The binder covered a largely helical surface on an MmcQ/YjbR family DNA-binding protein from a Chloroflexota bacterium, where alanines and leucines lay among charged side chains. The binder was a 113-residue nanobody. All structures and binding outcomes below came from prediction, and none was measured.

Target sequence: MTDRSNGHGPSDLAAAVELAVAGLDDVERREAESAVEFARAGRVFAVVEGQSASYRLTPAVARAALGTPDTTPSQRGSDWVTFRPLTLDRFALDRAIAWLESAWRKAAT

Starting nanobody: QVQLQESGGGLVQAGGSLRLSCAASGNKRGLKILGWYRQAPGKEREFVAAINVNGTTLYADSVKGRFTISRDNAKNTVYLQMNSLKPEDTAVYYCASIIGGYWGQGTQVTVSS

Here is the predicted structure of the unmutated complex.
Amino acid sequence: MTDRSNGHGPSDLAAAVELAVAGLDDVERREAESAVEFARAGRVFAVVEGQSASYRLTPAVARAALGTPDTTPSQRGSDWVTFRPLTLDRFALDRAIAWLESAWRKAAT
Amino acid sequence: QVQLQESGGGLVQAGGSLRLSCAASGNKRGLKILGWYRQAPGKEREFVAAINVNGTTLYADSVKGRFTISRDNAKNTVYLQMNSLKPEDTAVYYCASIIGGYWGQGTQVTVSS
């Protein structure tokens, strides 16, 4: 493991997602034993668990996301993508926030 | 489009304080999350702090408790108050529009022992 990003603790991604969620309307936050879920109108659209975030995305956005580093398909469902960045740099933050907003928009319906 | 203009860098003795400012302008989305990164010579650029429009903050562990980020939404200006400065805080500090993907030009902070 590299130490080049050691200014970020294990919860940096979680805190970044929380930072971004605070700017979104109509989000319900649910804490569970190992995860924090975010829902809109009862529909869970994002989950932070440990050092990963999972997003429920449209098929097109999910396909594009899976073409970028540190993403994998999610066990949560076929329209879910898991993001586990090794380094939480500006580009990783950009992607985490953009997918959060995309998932939030999808959850409107 | 986001424009970022930094100020307040300089030379300061260890244990001292310095306050950085960044005047931001642009579309609302690009101004929602503003922050600071820094880059020391020979090192990769690293995250320092961020603040969203409603005042929620995020700090790197290395500066938590010593640095405070704040913003004035009427002026769209973000500030970084840096206290208890150490020589390892020496770096070029960049204001950033995190959602917009824009950077300022950077301002040098040098902490002498």

Residues are numbered sequentially along each chain, not by an antibody scheme. Initially, the nanobody's CDR2 loop lay against target A15, A16, L19 and A22, while CDR1 reached L19 and E101. CDR3 met target I97, and the framework rested on R90. Every change was made to the nanobody, and each variant was built on the best design so far.

## Variant 1: N52A

N52 in CDR2 packed against target L19 and hydrogen-bonded to its backbone. Checked in silico, N52A looked like an upgrade in binding and was carried forward. The alanine only grazed target L19 and A22, but the nanobody shifted and its K32 gained a salt bridge to target D25. The smaller side chain probably allowed a better seating, worth more than the lost hydrogen bond.

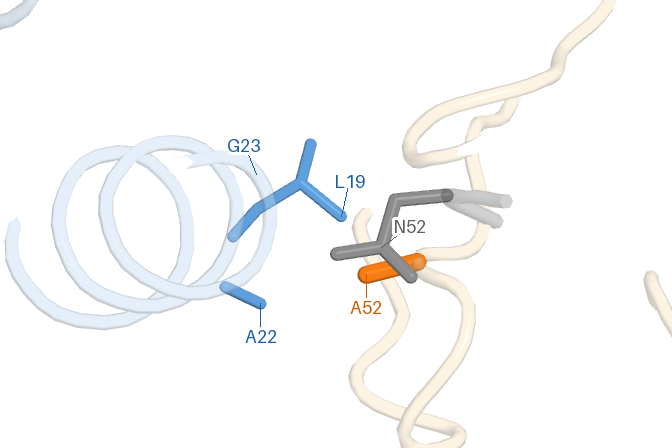
N52A beside target L19, A22 and G23, with the old side chain in gray, the new one in orange and target residues in blue. In every panel, a dashed line is a polar contact in that particular model; the discussion ignores those that don't recur across predictions.

## Variant 2: R29H+K32R+V53I

In CDR1, R29 paired with target E101 near the like-charged R105, and K32 lay on G23 and paired with D25. V53 in CDR2 brushed target A22. The R29H+K32R+V53I variant looked like a far worse binder in prediction than the best design so far. It had no reliably modelled pose. Losing the R29 salt bridge may have contributed, but the three changes could not be separated.

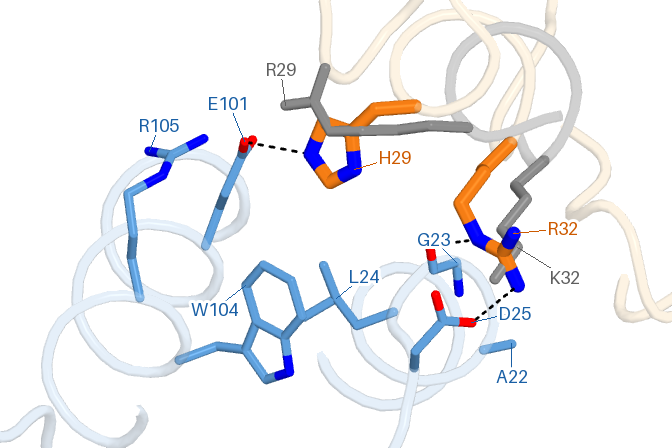
R29H and K32R near target G23, D25, E101 and R105.

## Variant 3: I98L

I98 in CDR3 made only light contact with target I97. By the model's reckoning, the I98L variant was a stronger binder, and it became the best design so far. The leucine lightly touched both target L93 and I97. Moving the branch one carbon outward may have suited this hydrophobic pair, although such faint contacts explained little.

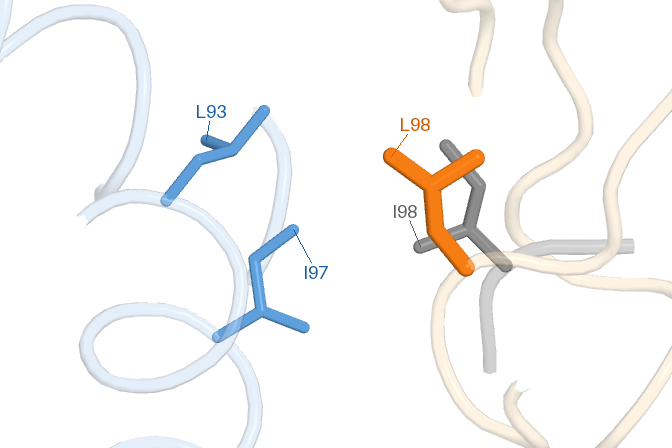
I98L beside target L93 and I97.

## Variant 4: T56A

T56 in CDR2 packed against target A22. T56A lowered predicted affinity sharply. The alanine scarcely reached target L19. Nanobody W103 gained contact with target R90, but the R45 backbone hydrogen bond to R90 disappeared, as did the packing of nanobody A52 on A22 and L58 on L93. The threonine seemed to brace CDR2 in a position on which other contacts depended.

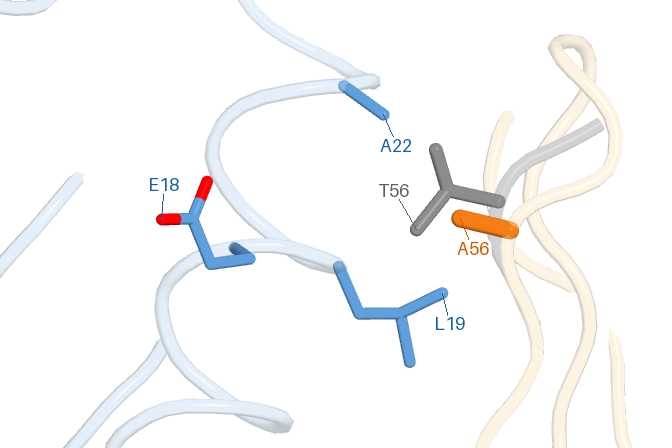
T56A beside target E18, L19 and A22.

## Variant 5: A52K

Nanobody A52 now sat against target A22. Carrying A52K, the nanobody was severely impaired in predicted binding, and no dependable complex emerged. A long, charged side chain probably could not fit where CDR2 approached the helix, in keeping with the earlier benefit of shrinking this residue.

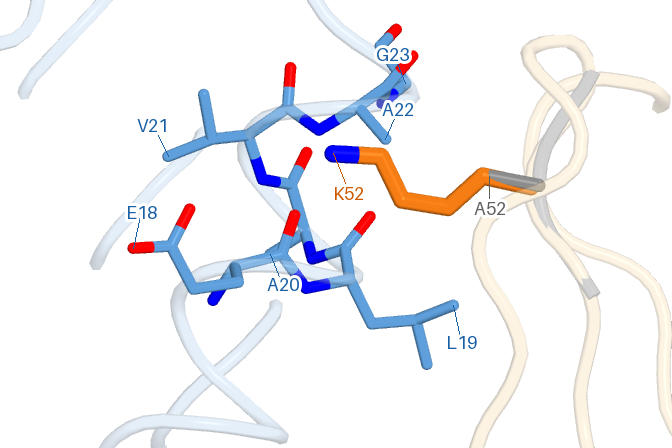
A52K, laid onto the earlier design's pose, near target L19, A22 and G23.

## Variant 6: A52P+T56G+L58Y

Nanobody A52 and T56 both rested on target A22, while L58, also in CDR2, spanned target A15, A16, L19 and L93. With A52P+T56G+L58Y, computed binding went down steeply. The model could not place the nanobody with confidence. Proline and glycine could have reshaped the loop and tyrosine could have crowded the helix, but none was tested alone.

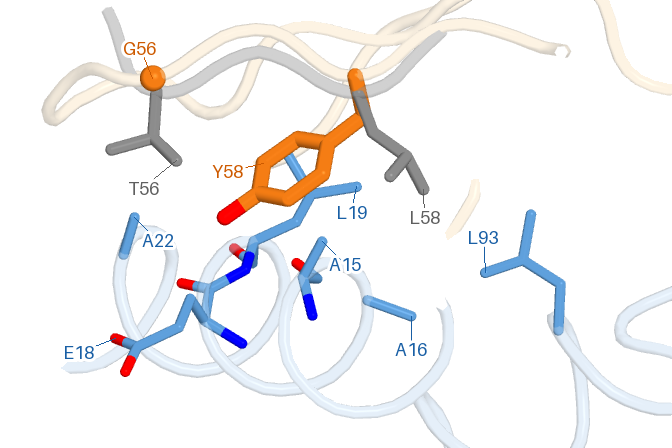
T56G and L58Y, laid onto the earlier design's pose, near target A15, L19, A22 and L93.

## Variant 7: V53K

Nanobody V53 lay at the fringe of the interface, just touching target A22. Modelled in silico, V53K looked like a downgrade in binding. The lysine found no lasting partner, and the hydrogen bond from the nanobody's R45 backbone to target R90 was lost. The added charge apparently brought nothing in return, though the local contacts did not explain the distant loss.

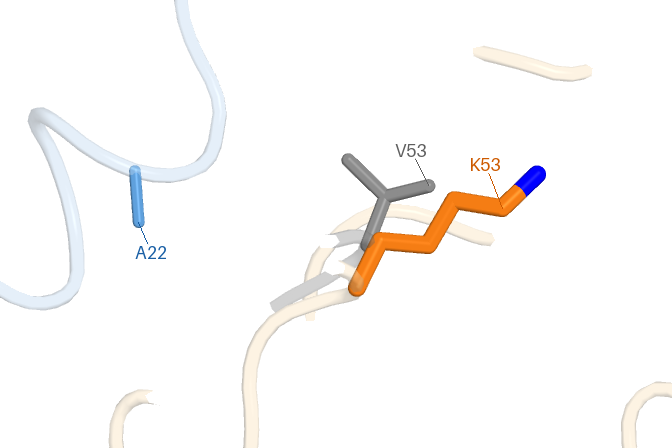
V53K beside target A22.

## Variant 8: A50M+N54H+T56D

In CDR2, A50 packed against target L19, and N54 and T56 against A22. The A50M+N54H+T56D variant was predicted to be a much poorer binder than the best design so far. Its placement was uncertain. Added bulk at the helix, or an aspartate near target E18, might have been responsible, but no single change could be blamed.

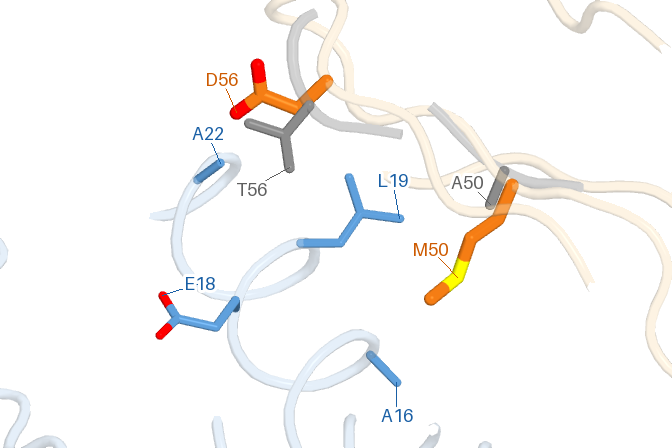
A50M and T56D near target A16, E18, L19 and A22.

## Variant 9: K32R

Nanobody K32 lay on target G23 and formed a salt bridge with D25. By the model's estimate, the K32R variant bound more strongly, and it was kept. The arginine hydrogen-bonded to the backbone of target A20 and A22, packed on G23 and L24, and paired with E101. Nanobody R29 gained packing on E101, while I33 lost contact with target G23.

Arginine can donate several hydrogen bonds at once, which likely suited the exposed carbonyls at the end of this helix. The result suggested that variant 2 had suffered from R29H, V53I or the combination, rather than K32R itself.

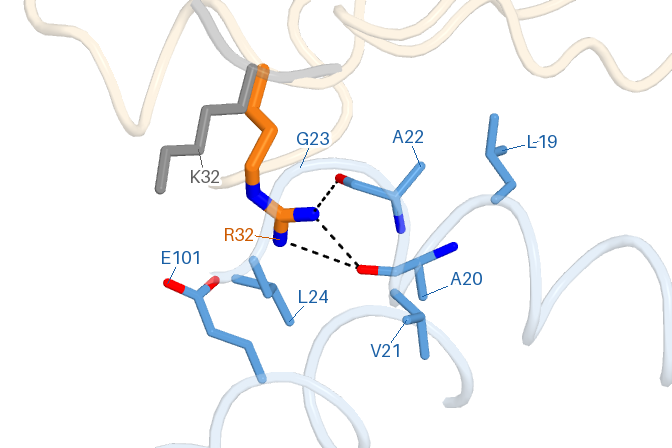
K32R beside target A20, A22, G23, L24 and E101.

## Variant 10: R32L

Nanobody R32 now linked the backbone of target A20 and A22 to E101, while lying across G23 and L24. The predicted effect of R32L was a large drop in affinity. No credible pose was found. Leucine offers neither a charge nor side-chain hydrogen bonds, so hydrophobic packing alone appeared insufficient here.

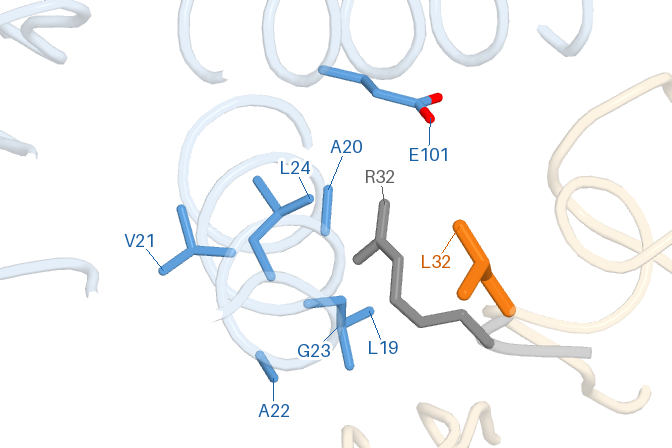
R32L near target A20, A22, G23, L24 and E101.

## Variant 11: L58I

Nanobody L58 contacted target A15, A16, L19 and L93. Carrying L58I, the design was greatly weakened in modelled binding. The isoleucine retained only target A15 and A16. Nanobody I33 and L98 gained packing on target I97 and L93, respectively, but R29 lost its packing on E101 and R45 its hydrogen bond to R90. Branching nearer the backbone probably cost the reach needed to bridge two helices.

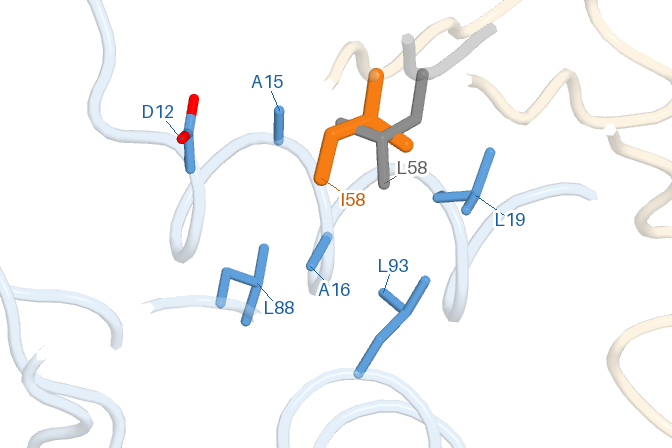
L58I near target A15, A16, L19 and L93.

## Variant 12: R29I+R32G+N54S

Nanobody R29 and R32 both formed salt bridges with target E101, R32 also bonded to the helix backbone, and N54 lay on A22. When R29I+R32G+N54S was introduced, predicted binding fell a long way. The pose moved, and I29 met target W104, while G32 and S54 only skimmed G23 and A22, respectively. Removing the R32 network was a plausible cause, given variant 10, but was not isolated here.

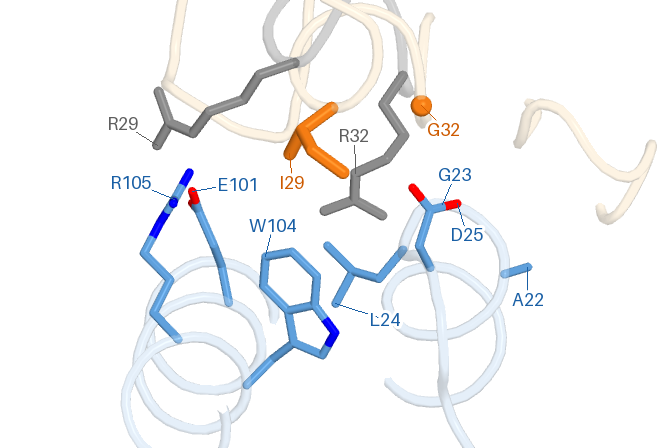
R29I and R32G near target G23, L24, E101 and W104.

## Variant 13: R32E+T56R+L98I

Nanobody R32 held the end of the target helix, T56 now just brushed E18, L19 and A22, and L98 packed on I97. Checked computationally, R32E+T56R+L98I looked like a major downgrade in binding. The model settled on no trustworthy arrangement. Glutamate could have been repelled by target E101 and D25, although the variant also enlarged position 56 and reversed the favorable change at 98.

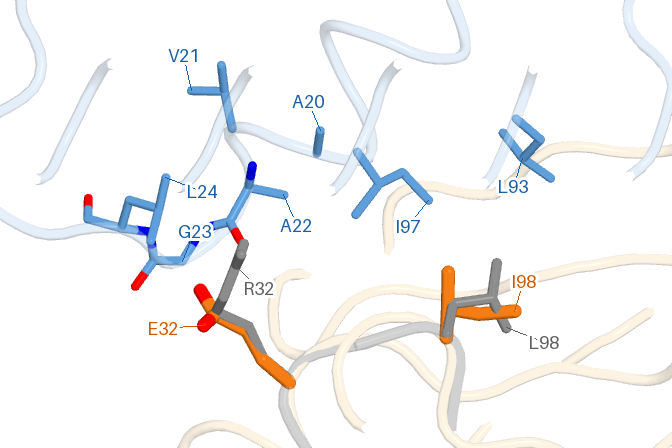
R32E and L98I, laid onto the earlier design's pose, near target A22, G23, L93 and I97.

## Variant 14: N54A+T56Y+L58F

Nanobody N54, T56 and L58 lined the target helix from A15 to A22, with L58 also reaching L93. In the model, the N54A+T56Y+L58F variant looked like a far weaker binder than the best design so far. Its pose was unresolved. Two aromatic rings may have been too bulky for this close approach, though their effects could not be distinguished from that of N54A.

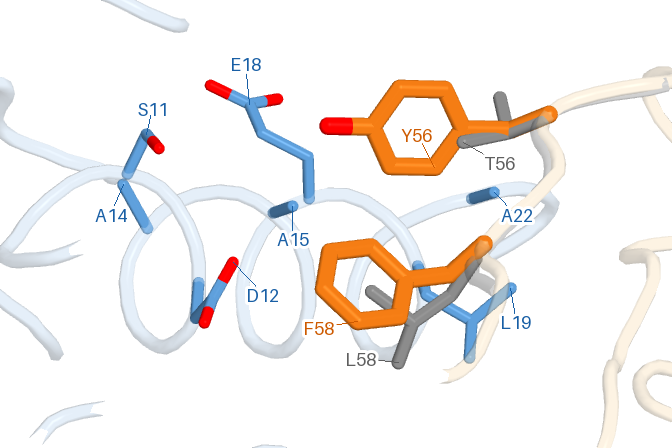
T56Y and L58F, laid onto the earlier design's pose, near target A15, E18, L19 and A22.

## Variant 15: I99R

I99 in CDR3 touched target I97 and E101 only lightly. By the model's reckoning, the I99R variant was a weaker binder. The arginine packed on target I97 and A98 and paired with E101, and the nanobody shifted. Among other new contacts, its G100 backbone bonded to target D94, but framework R45 and F47 lost their holds on R90 and L93. Another salt bridge to E101 apparently did not repay the disturbed framework contacts.

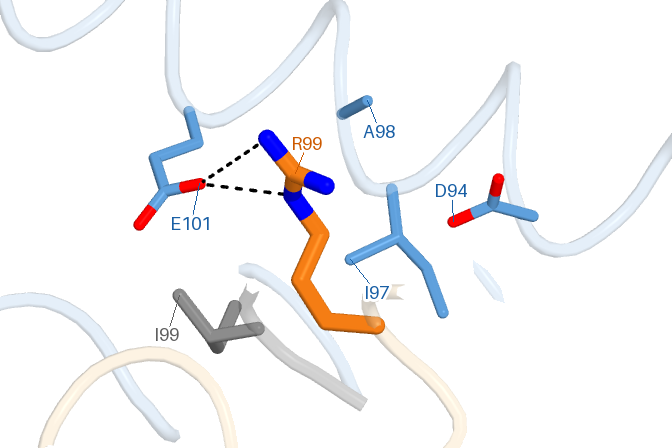
I99R beside target D94, I97, A98 and E101.

## Variant 16: R32F

Nanobody R32 combined packing on target G23 and L24 with backbone hydrogen bonds and the E101 salt bridge. R32F cut computed affinity heavily and left no convincing pose. A phenyl ring is flat like the tip of arginine but lacks its charge and hydrogen-bond donors. As with leucine, the missing polar interactions were the likely cause.

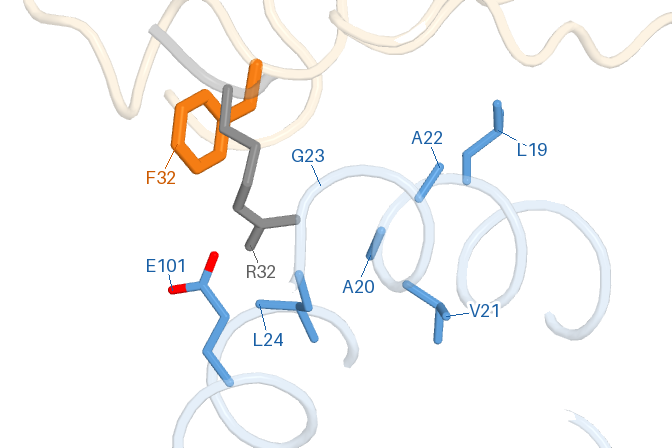
R32F near target A20, A22, G23, L24 and E101.

## Variant 17: I99W

Nanobody I99 sat loosely beside target I97 and E101. Carrying I99W, the nanobody was strongly impaired in predicted binding. The tryptophan packed on target A20, L24, I97 and E101 and hydrogen-bonded to E101, and nanobody W103 gained contact with R90. However, nanobody R32 lost its packing on target L24, and R45 its bond to R90. The double ring may have filled this space at the expense of the surrounding fit.

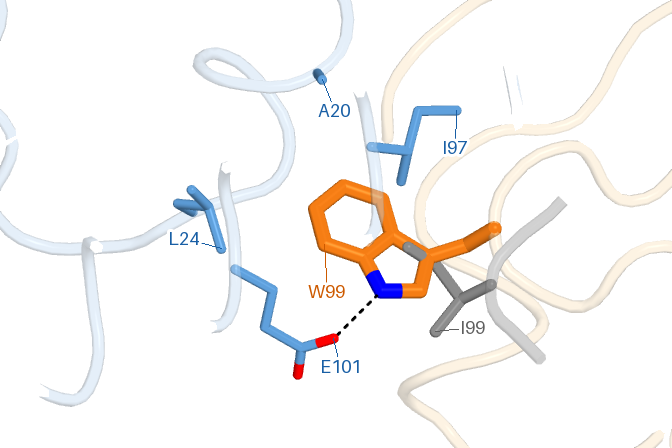
I99W beside target A20, L24, I97 and E101.

## Variant 18: I33Y

I33 in CDR1 packed against target L19. With I33Y, predicted binding stayed about where it was, and the change was not kept. The tyrosine reached target L19, A20, G23 and I97 and hydrogen-bonded to the A20 backbone. Nanobody F47 and L58 also gained contact with target P10, and A60 with G9. The site evidently had room for a ring, but the contacts did not explain the absence of a gain.

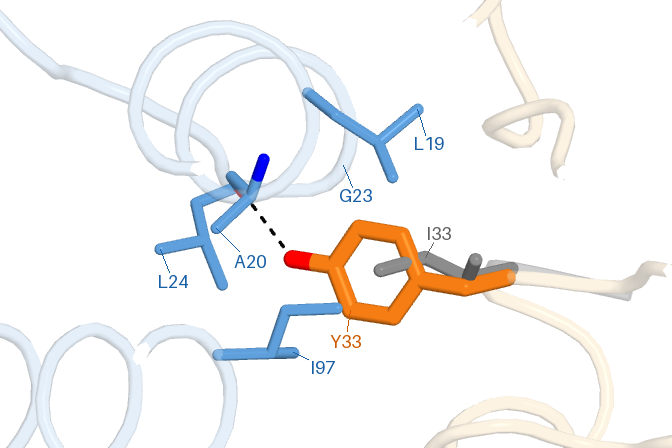
I33Y beside target L19, A20, G23 and I97.

## Variant 19: K28S+R29F+I99F

K28 in CDR1 had no steady partner, R29 paired with target E101 near the like-charged R105, and I99 grazed I97 and E101. Checked in silico, K28S+R29F+I99F looked like an upgrade in binding and was adopted. S28 remained out of contact, F29 packed on target L24, E101, W104 and R105, and F99 on A20, G23, L24, I97 and E101.

The pose shifted, so that nanobody R32 paired with target D25 and left L24, I33 regained G23, and F47 reached P10. Nanobody D61 no longer sat near the like-charged target D12. The two rings probably covered hydrophobic surface around L24, with phenylalanine fitting position 99 more easily than tryptophan, but no change could be credited individually.

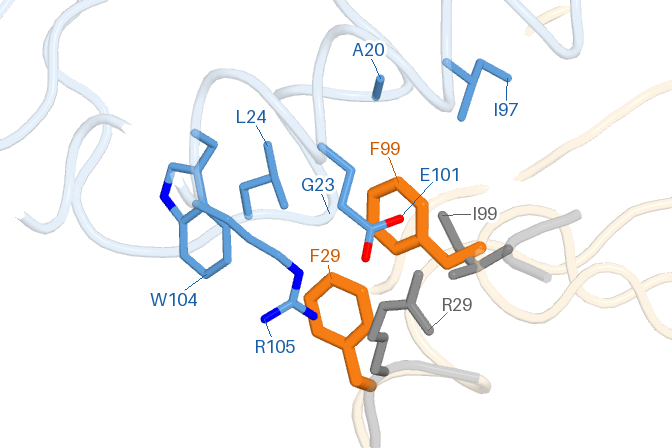
R29F and I99F near target A20, L24, I97, E101, W104 and R105.

## The final design and the target's preferences

The best design overall carried K28S+R29F+K32R+N52A+I98L+I99F. It was predicted to bind far better than the starting nanobody, with a confidently modelled interface.

Final nanobody: QVQLQESGGGLVQAGGSLRLSCAASGNSFGLRILGWYRQAPGKEREFVAAIAVNGTTLYADSVKGRFTISRDNAKNTVYLQMNSLKPEDTAVYYCASLFGGYWGQGTQVTVSS

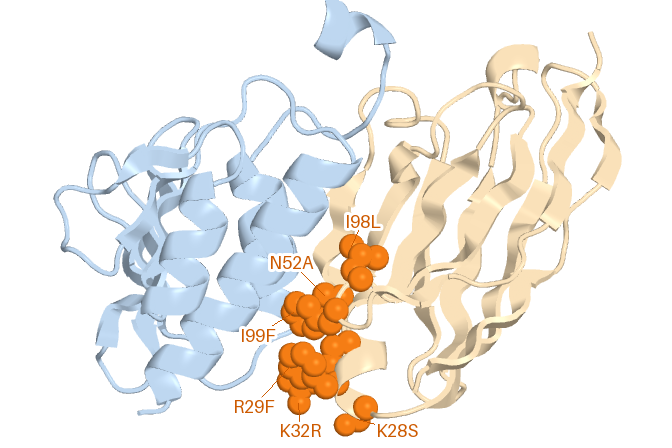
The final complex, with the target in pale blue, the nanobody in pale orange and side chains that differ from the start as orange spheres.

Along the target helix from A15 to A22, the predictions favored a compact CDR2, with alanine at 52, threonine at 56 and leucine at 58. Shape mattered as well as size, since both T56A and L58I were costly. At the end of that helix, they favored arginine at nanobody position 32, which in the final design bonded to the target G23 backbone and paired with D25.

Around target L24, I97 and W104, the favored side chains were hydrophobic: leucine at nanobody position 98 and phenylalanines at 29 and 99, the last two supported only together and alongside K28S. Position 33 accepted either isoleucine or tyrosine against target L19. The unchanged framework completed the interface, with Y37 and R45 on target R90, Y37 bonded to D94, F47 on P10 and L93, and E46, A60 and D61 along the loop from H8 to S11.

The predictions argued against lysine at nanobody positions 52 and 53, nonpolar replacements at 32, and arginine or tryptophan at 99. Several weaker variants shared the loss of the R45 backbone bond to target R90, even when they gained contacts elsewhere. Overall, the predictions favored side chains that added packing or hydrogen bonds while leaving CDR2 and the framework seated.